Editing a nanobody against a Sanguibacter DUF7882 protein

The target is a DUF7882 domain-containing protein from Sanguibacter, possibly just one domain of it. The site combines parts of helices and strands with a loop bearing a leucine and a glutamine.

Target sequence: MGTLKYGDDSYAVADKDLAGLQLATVEAFQHRQGFFVELQGLQNTVTLSFSPGVPITFRIDTSDPIHSGADVVAGWVRQAGKGGTVEIPI

The binder is a 120-residue nanobody, whose recognition loops are called CDR1, CDR2 and CDR3.

Starting sequence: QVQLQESGGGLVQAGGSLRLSCAASGSGFTVTHMGWYRQAPGKQRELVAAINSYGNTEYANSVKGRFTISRDNAANTVYLQMNSLKPEDTAVYYCNVRVRGRSGGSGDYWGQGTQVTVSS

In silico complex, binder last:
């Protein structure tokens, strides 16, 4: 499990989903596109606004993580690129 | 489409045990969260226990130490072992399964419910 740090808050997220989210974020930010990330927990959901000015850290616990499956990541890149929502189970 | 098959409910005396099972079947998805909710007459549905694909769990305070949730990821099946049952546990218990589709979207599915009745 890795960590997504958003401002002063930290969320435990699987390394593969962090790696996939990082790819989608890089692609969206290259086009100055903000988007939303929905962290879907067992009891609640947290929605985070991602934009180039927001301090966001991806702490991946493995040195060479396998990212989420290619179709999942492509879907996330598509959602992030149009200002949509990337859904991540935690 | 995801199909859920629940089993294990029934009538039991206080202090007894029951084991609920719920199997998710279908194709084109990965099961992410599985859990059990319950609803007594005149009350809102409440979380009993939930488990993610990494084995992290959440329990209602009223069932901690008495109920144990587990899952078999290969069979997409969730279990609820209910020990030391009390009349207050009487409710319809619903299996809940959340999935991720091929393109990363999510889906949420509910079982039909199974009655658990605990007599004093």
């Amino acid at each position: 499990m890795g960590t997504l740090k958003y401002g002063d808050d930290s969320y435990a997220v699987a390394d593969k989903d962090l790696a996939g989210l990082q790819l989608a974020t890089v692609e969206a930010f290259q086009h100055r596109q903000g988007f939303f990330v929905e962290l879907q927990g067992l009891q609640n959901t947290v929605t985070l606004s991602f934009s180039p000015g927001v301090p966001i850290t991806f702490r991946i616990d493995t040195s060479d993580p396998i990212h989420s499956g290619a179709d999942v990541v492509a879907g996330w890149v598509r959602q992030a690129g149009k200002g949509g929502t990337v859904e991540i189970p935690i | 489409q995801v199909q859920l098959q629940e089993s294990g409910g029934g009538l039991v005396q206080a202090g007894g045990s029951l084991r609920l099972s719920c199997a998710a079947s279908g194709s084109g998805f990965t099961v992410t969260h599985m859990g059990w909710y319950r609803q007594a007459p005149g009350k809102q549905r409440e979380l009993v226990a939930a488990i993610n694909s990494y084995g992290n769990t959440e329990y209602a305070n009223s069932v901690k130490g008495r109920f144990t949730i587990s899952r078999d990821n290969a069979a997409n099946t969730v279990y609820l072992q209910m020990n030391s049952l009390k009349p207050e546990d009487t409710a319809v218990y619903y299996c809940n399964v959340r999935v991720r589709g091929r393109s990363g979207g999510s889906g949420d599915y509910w079982g039909q419910g199974t009655q658990v009745t605990v007599s004093s």

Residues are numbered sequentially along each chain, without an antibody numbering scheme. Every structure and outcome here is computed, and none has been confirmed by experiment. Each trial edits the working design, meaning the best so far, and is compared with it.

Trial 1 makes H33A and R102D. The binder's H33, in CDR1, rests against target Q40, L42 and P89 and hydrogen-bonds to the I90 backbone. R102, in CDR3, pairs backbone to backbone with target V72. Are these edits favourable or unfavourable?

Result: Strongly unfavourable in the prediction, with no reliable placement of the binder. Alanine cannot supply histidine's ring or hydrogen bond, though the charge reversal may also contribute.

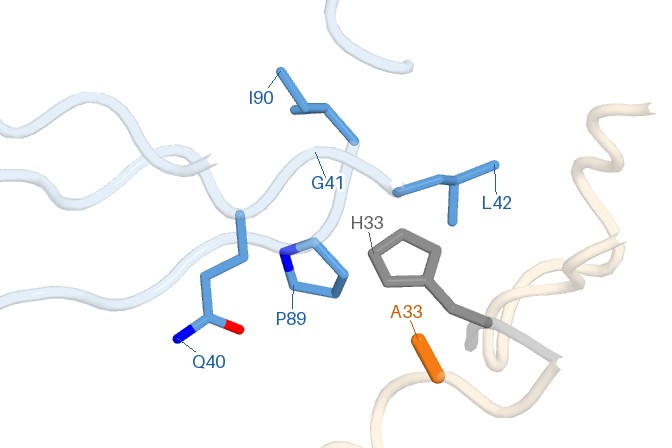
H33A beside target Q40, G41, L42, P89 and I90, with the old side chain gray, the new one orange and target residues blue. In every panel, a dashed line is a polar contact in that particular model; a bond that most other predictions lack is treated as absent in the text.

Trial 2 makes Y54K in CDR2 and G104A in CDR3. Y54 lies against target M1 and A14, while G104 grazes target V72, W76 and E87. Is the binder improved?

Result: It appears not. Predicted binding worsens greatly, and the binder's position becomes uncertain. Losing the aromatic ring, or glycine's backbone freedom, could be responsible.

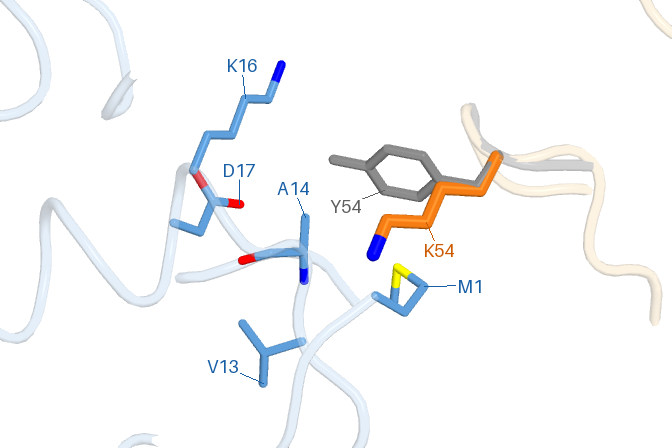
Y54K, overlaid on the earlier pose, near target M1, A14, K16 and D17.

Trial 3 makes S103D and G104T in CDR3. S103 brushes target D71, V72, G75 and R78, and G104 lies near target W76. Does this variant bind more tightly or more loosely?

Result: Much more loosely, by prediction, with no dependable bound arrangement. Aspartate may be repelled by target D71, and branched threonine may crowd the loop.

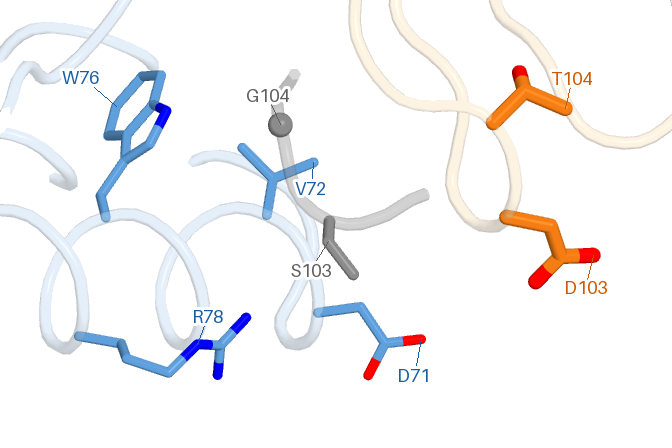
S103D and G104T, overlaid on the earlier pose, near target D71, V72, W76 and R78.

Trial 4 makes S103R and G104Y, replacing the same small residues that skim the target helix around V72. Does binding drop?

Result: Yes, predicted binding drops steeply, and no convincing complex forms. With either charge at binder position 103 faring badly, added bulk or the missing glycine seems a likelier cause than charge.

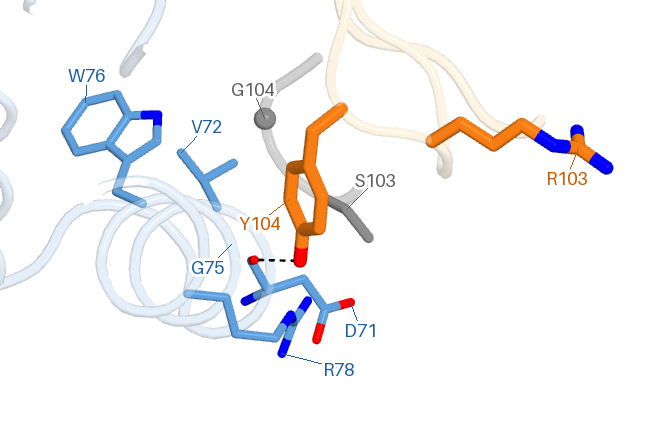
S103R and G104Y near target D71, V72, G75, W76 and R78.

Trial 5 makes Y54F and R102L. The tyrosine touches target M1 and A14, and the arginine's backbone bonds to target V72. Is the pair favourable or unfavourable?

Result: Very unfavourable as modelled, leaving the binder without a clear position. Phenylalanine keeps the ring and leucine can still make backbone bonds, so the original contacts do not explain the loss.

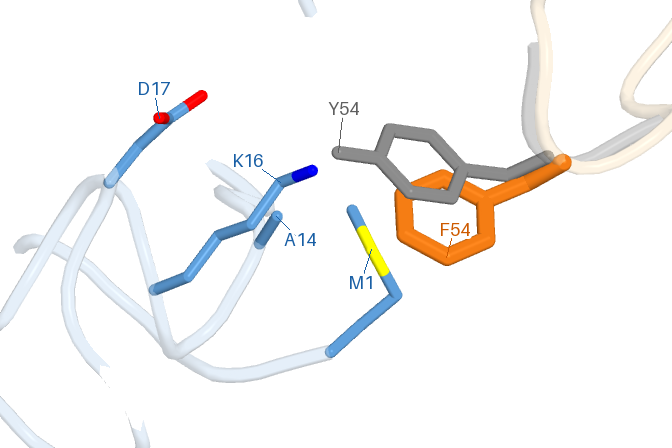
Y54F, overlaid on the earlier pose, near target M1, A14, K16 and D17.

Trial 6 makes H33F and T57V. H33 meets target Q40, L42, P89 and I90, while T57, in CDR2, only grazes target L42. Do these edits improve the binder?

Result: Apparently not. Computed binding is far worse, with no trustworthy placement. Phenylalanine's ring cannot replace histidine's hydrogen bond, which may matter, although T57V could share the blame.

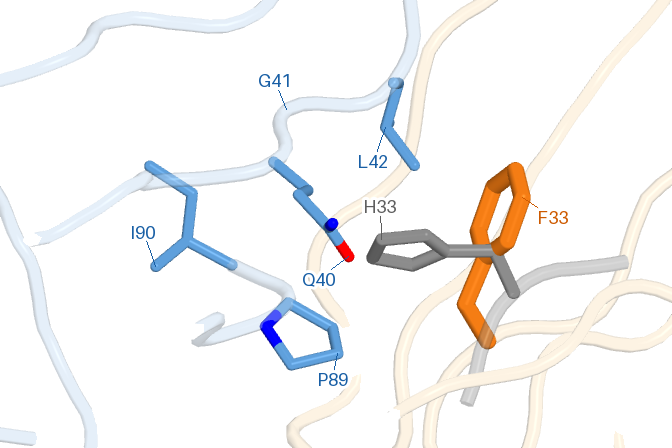
H33F beside target Q40, G41, L42, P89 and I90.

Trial 7 makes N56R in CDR2 and S106T in CDR3. N56 lightly touches target L42, and S106 hydrogen-bonds to target Q40 and E87. Is binding tighter or looser?

Result: Tighter, the prediction says, and both edits enter the working design. R56 leans on target L42, while T106 keeps serine's bonds and adds packing against target Q40, E87 and P89. Binder H33 shifts its packing from target Q40 to G41, and binder R100 stops resting on target W76. Threonine's extra methyl plausibly fills space while preserving the hydroxyl, but neither edit can be credited alone.

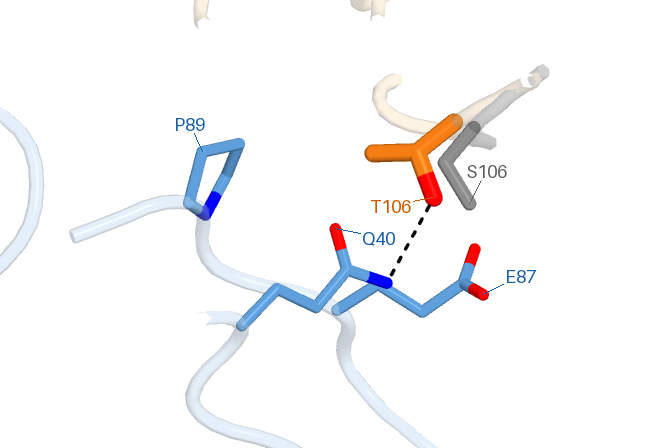
S106T beside target Q40, E87 and P89.

Trial 8 makes H33Y and E58F. H33 now contacts target G41, L42 and P89 and bonds to the I90 backbone. E58, in CDR2, lies against target L42 and Q43, hydrogen-bonding to the latter. Does binding fall?

Result: Yes, modelled binding falls. Y33 touches target L42 and bonds to its backbone but gives up histidine's other contacts, while F58 keeps the packing without the hydrogen bond. These losses seem to outweigh a new bond from binder Y54 to target D17.

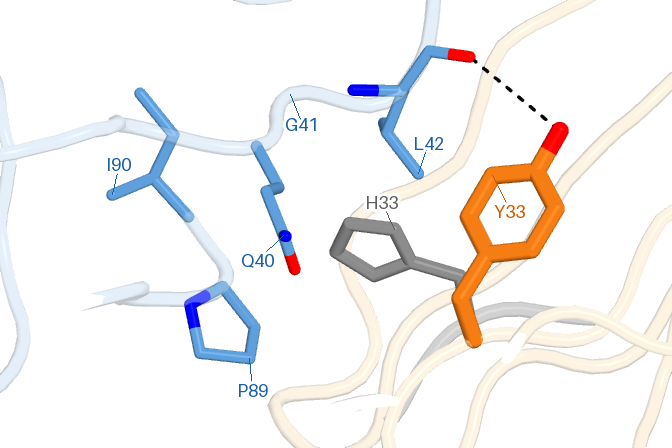
H33Y near target Q40, G41, L42, P89 and I90.

Trial 9 makes T32W and T106Y. T32, in CDR1, sits against target P89, and T106 engages target Q40, E87 and P89. Is this favourable or unfavourable for binding?

Result: Highly unfavourable, as computed. W32 reaches target Q40 as well as P89, but Y106 has no lasting contact. Tyrosine is probably too large for the space threonine occupies.

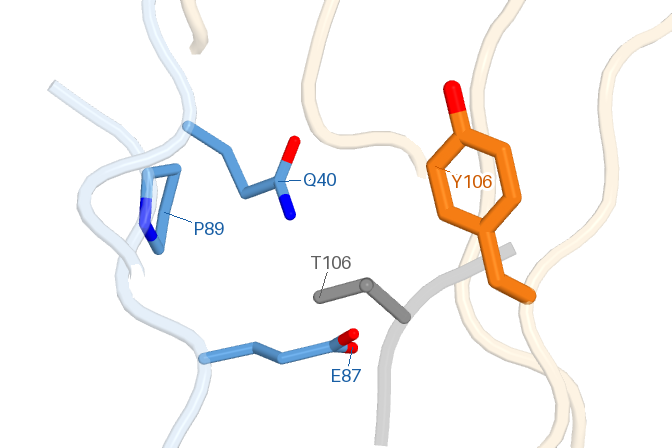
T106Y with target Q40, E87 and P89.

Trial 10 makes G105R alone, at a CDR3 glycine that just brushes target E87. Is the binder improved by it?

Result: It appears so. Predicted binding improves, and G105R is carried forward. R105 forms a salt bridge with target E87, while binder H33 and R98 gain contacts with target Q40. T106 loses its packing on target E87. The gain belongs to this edit, most likely through the pairing of opposite charges.

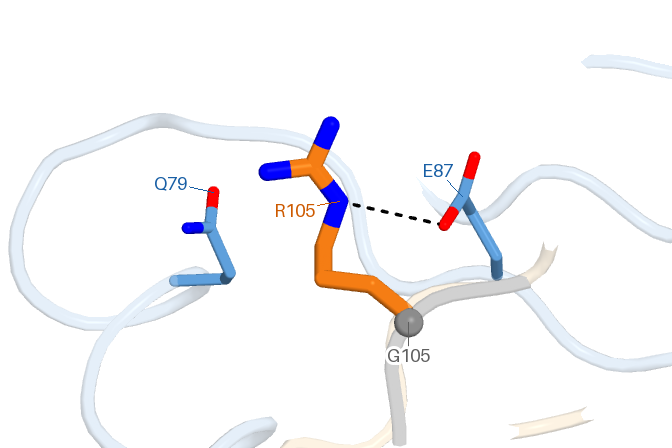
G105R near target Q79 and E87.

Trial 11 makes E58N and G104R. E58 rests on target L42 and Q43, and G104 skims target V72, W76 and E87. Does the variant hold on more tightly or more loosely?

Result: Far more loosely in the prediction, with no settled placement. Every replacement of G104 has accompanied this outcome, suggesting a need for glycine, though each comes with another edit.

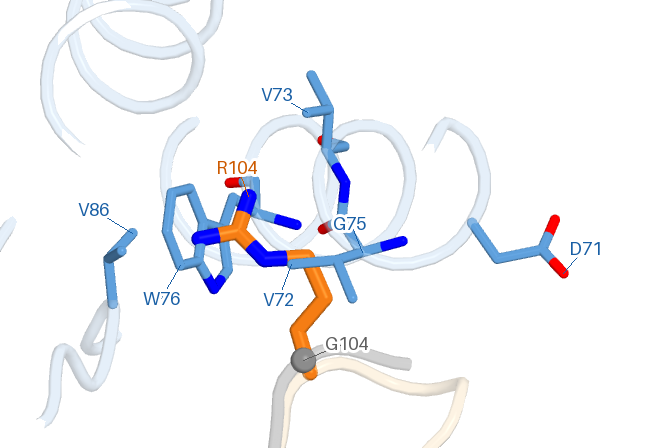
G104R, overlaid on the earlier pose, near target D71, V72, G75 and W76.

Trial 12 makes Y54F and S103P. Y54 contacts target M1 and A14, while S103 grazes target D71, V72, G75 and W76. Does binding drop?

Result: Yes, computed binding drops sharply, and the complex is uncertain. Proline may distort CDR3, but this second poor showing for Y54F also raises the possibility that the tyrosine hydroxyl matters.

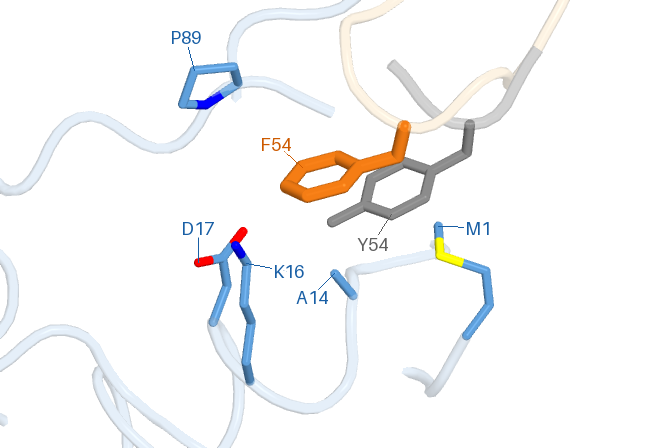
Y54F near target M1, A14, K16, D17 and P89.

Trial 13 makes R56Y and Y59M in CDR2. In the current working design, R56 only brushes target L42 and I90, and Y59 does the same to target Q43. Are the edits favourable or unfavourable?

Result: Neither. They look neutral in the prediction and are not kept. Y56 grazes target L42, and M59 has no consistent contact. Both positions seem peripheral.

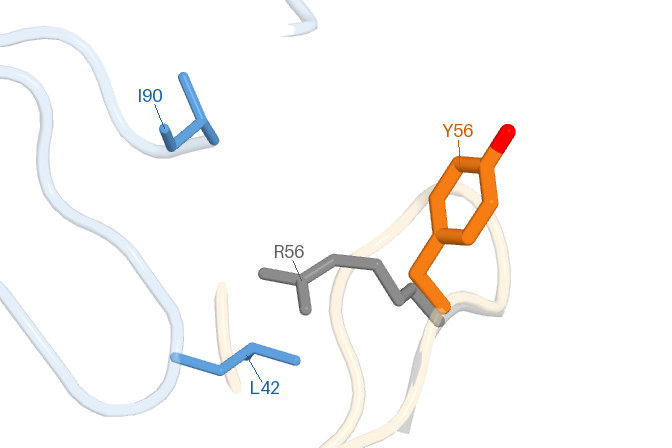
R56Y near target L42 and I90.

Trial 14 makes I51P in CDR2, where isoleucine has only slight contact with target L42. Does it improve the binder?

Result: It appears not, as expected binding is far worse. P51 still grazes target L42, but binder H33 loses its contacts with target Q40, G41 and P89. New contacts from binder Y37, L47 and S53 do not compensate. Proline restricts the backbone and lacks an amide hydrogen, so it may disturb the structure supporting the interface.

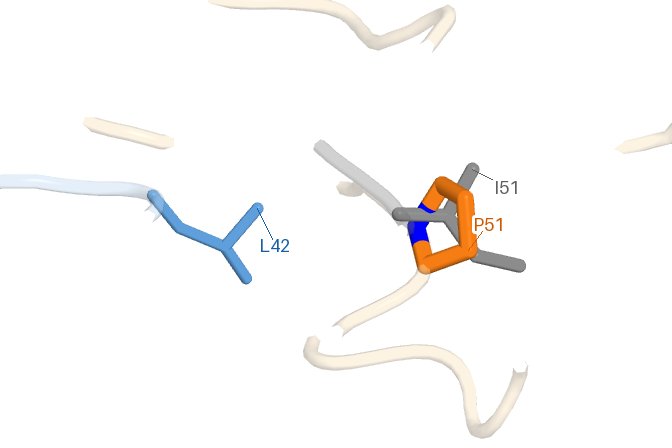
I51P near target L42.

Trial 15 makes S53E, at a CDR2 serine with no regular target contact. Is binding tighter or looser?

Result: Neither. The variant is predicted to bind about as well, and serine stays. E53 forms a salt bridge with target K16, but the cost of drawing charges out of water may cancel the benefit.

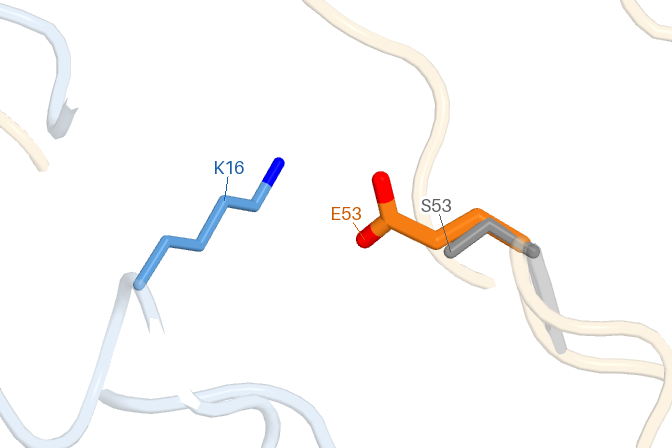
S53E near target K16.

Trial 16 makes N52W and R105I. N52, in CDR2, lightly touches target L42 and I90, while R105 pairs with target E87. Does binding decline?

Result: Yes, predicted binding declines greatly, with no reliable docking. Isoleucine cannot form the salt bridge, yet earlier designs dock without it, so crowding by tryptophan or strain from branched isoleucine probably contributes.

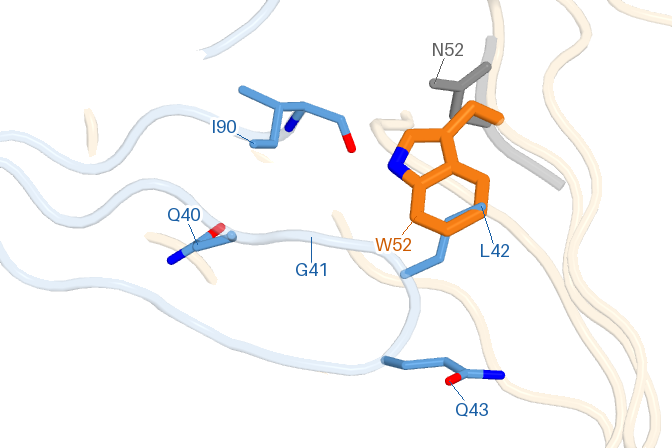
N52W, overlaid on the earlier pose, near target Q40, G41, L42, Q43 and I90.

Trial 17 makes T30S in CDR1, where threonine has no sustained contact with the target. Is it favourable or unfavourable?

Result: Neither. Modelled binding is about the same, and the edit is not kept. Serine also stays clear of the target, so the lost methyl presumably matters little.

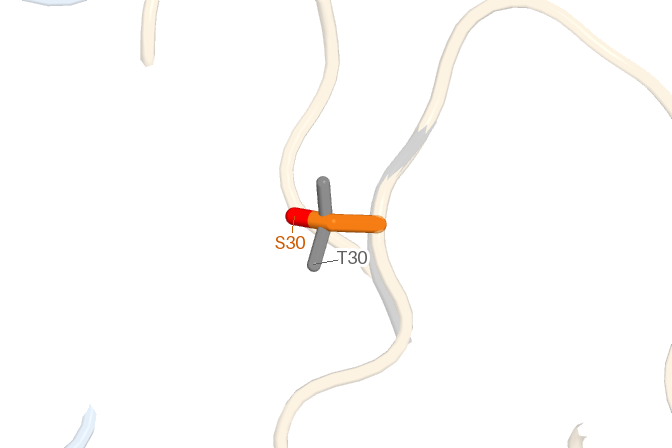
T30S, with no target residue close enough to draw.

Trial 18 makes G101L and G107A in CDR3. G101 grazes target V72, and G107 has no persistent target contact. Is the binder improved?

Result: It appears so. Computed binding improves, and both edits join the working design. Their own contacts are unchanged, but binder R100 again rests on target W76, and the backbone of binder G104 hydrogen-bonds to that tryptophan. Replacing flexible glycines may steady the loop, though either edit could be responsible.

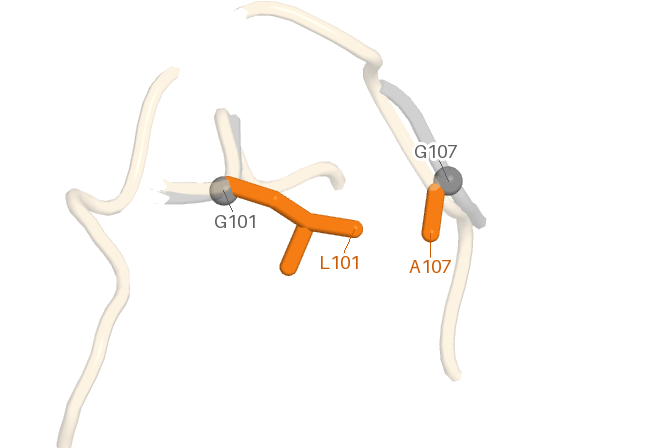
G101L and G107A, with no target residue close enough to draw.

Trial 19 makes S103G and T106G. S103 skims target D71, V72, G75 and W76. T106 bonds to target Q40 and E87 and lies against Q40 and P89. Does this variant bind more tightly or more loosely?

Result: Much more loosely, by prediction. G103 gains a backbone bond to target D71, but G106 keeps only its backbone bond to target E87. Binder R102 and G104 also lose their bonds to target V72 and W76. Lost side-chain contacts and a floppier loop are plausible causes.

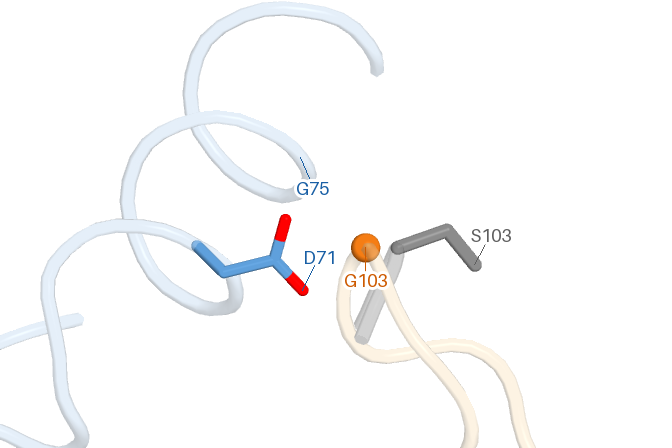
S103G near target D71 and G75.

The best design overall comes from trial 18 and carries N56R, G101L, G105R, S106T and G107A. Its predicted binding is far better than the starting design's, and its interface is modelled with confidence.

Final sequence: QVQLQESGGGLVQAGGSLRLSCAASGSGFTVTHMGWYRQAPGKQRELVAAINSYGRTEYANSVKGRFTISRDNAANTVYLQMNSLKPEDTAVYYCNVRVRLRSGRTADYWGQGTQVTVSS

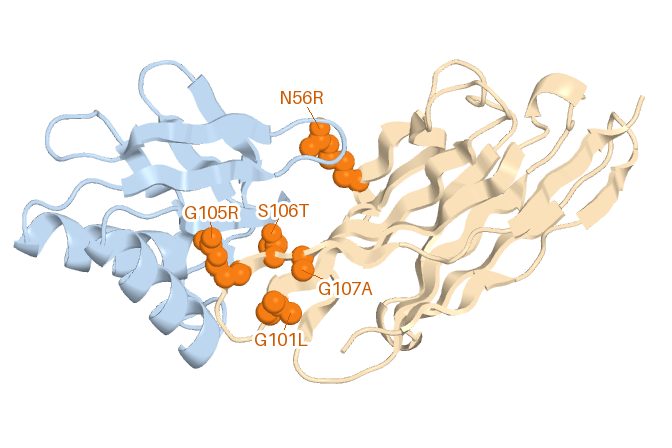
The whole final complex, with the target pale blue, the binder pale orange and side chains that differ from the start as orange spheres.

Against this target, the predictions favour a CDR3 that combines positive charge with backbone hydrogen bonds. Binder R100 and R105 pair with target D17 and E87 respectively, and the backbones of binder R102 and G104 bond to target V72 and W76. Binder position 106 suits a small side chain with a hydroxyl, such as threonine, to meet target Q40 and P89. Leucine at 101 and alanine at 107 are favoured as a pair, apparently for loop shape.

Elsewhere, the predictions favour histidine at binder position 33, where a compact polar ring bonds to the backbones of target Q40 and I90, and tyrosine at 54, against target M1 and A14. Binder L47, A50 and E58 cover target L42 and Q43, while binder T32 meets target P89. Binder positions 30, 53, 56 and 59 tolerate the edits tried. The clearest thing to avoid is proline at binder position 51. On the less certain evidence of paired edits, the predictions also discourage replacing the binder's H33, Y54, R102, S103 or G104, putting a bulky ring at 52 or 106, and removing the side chain at 106.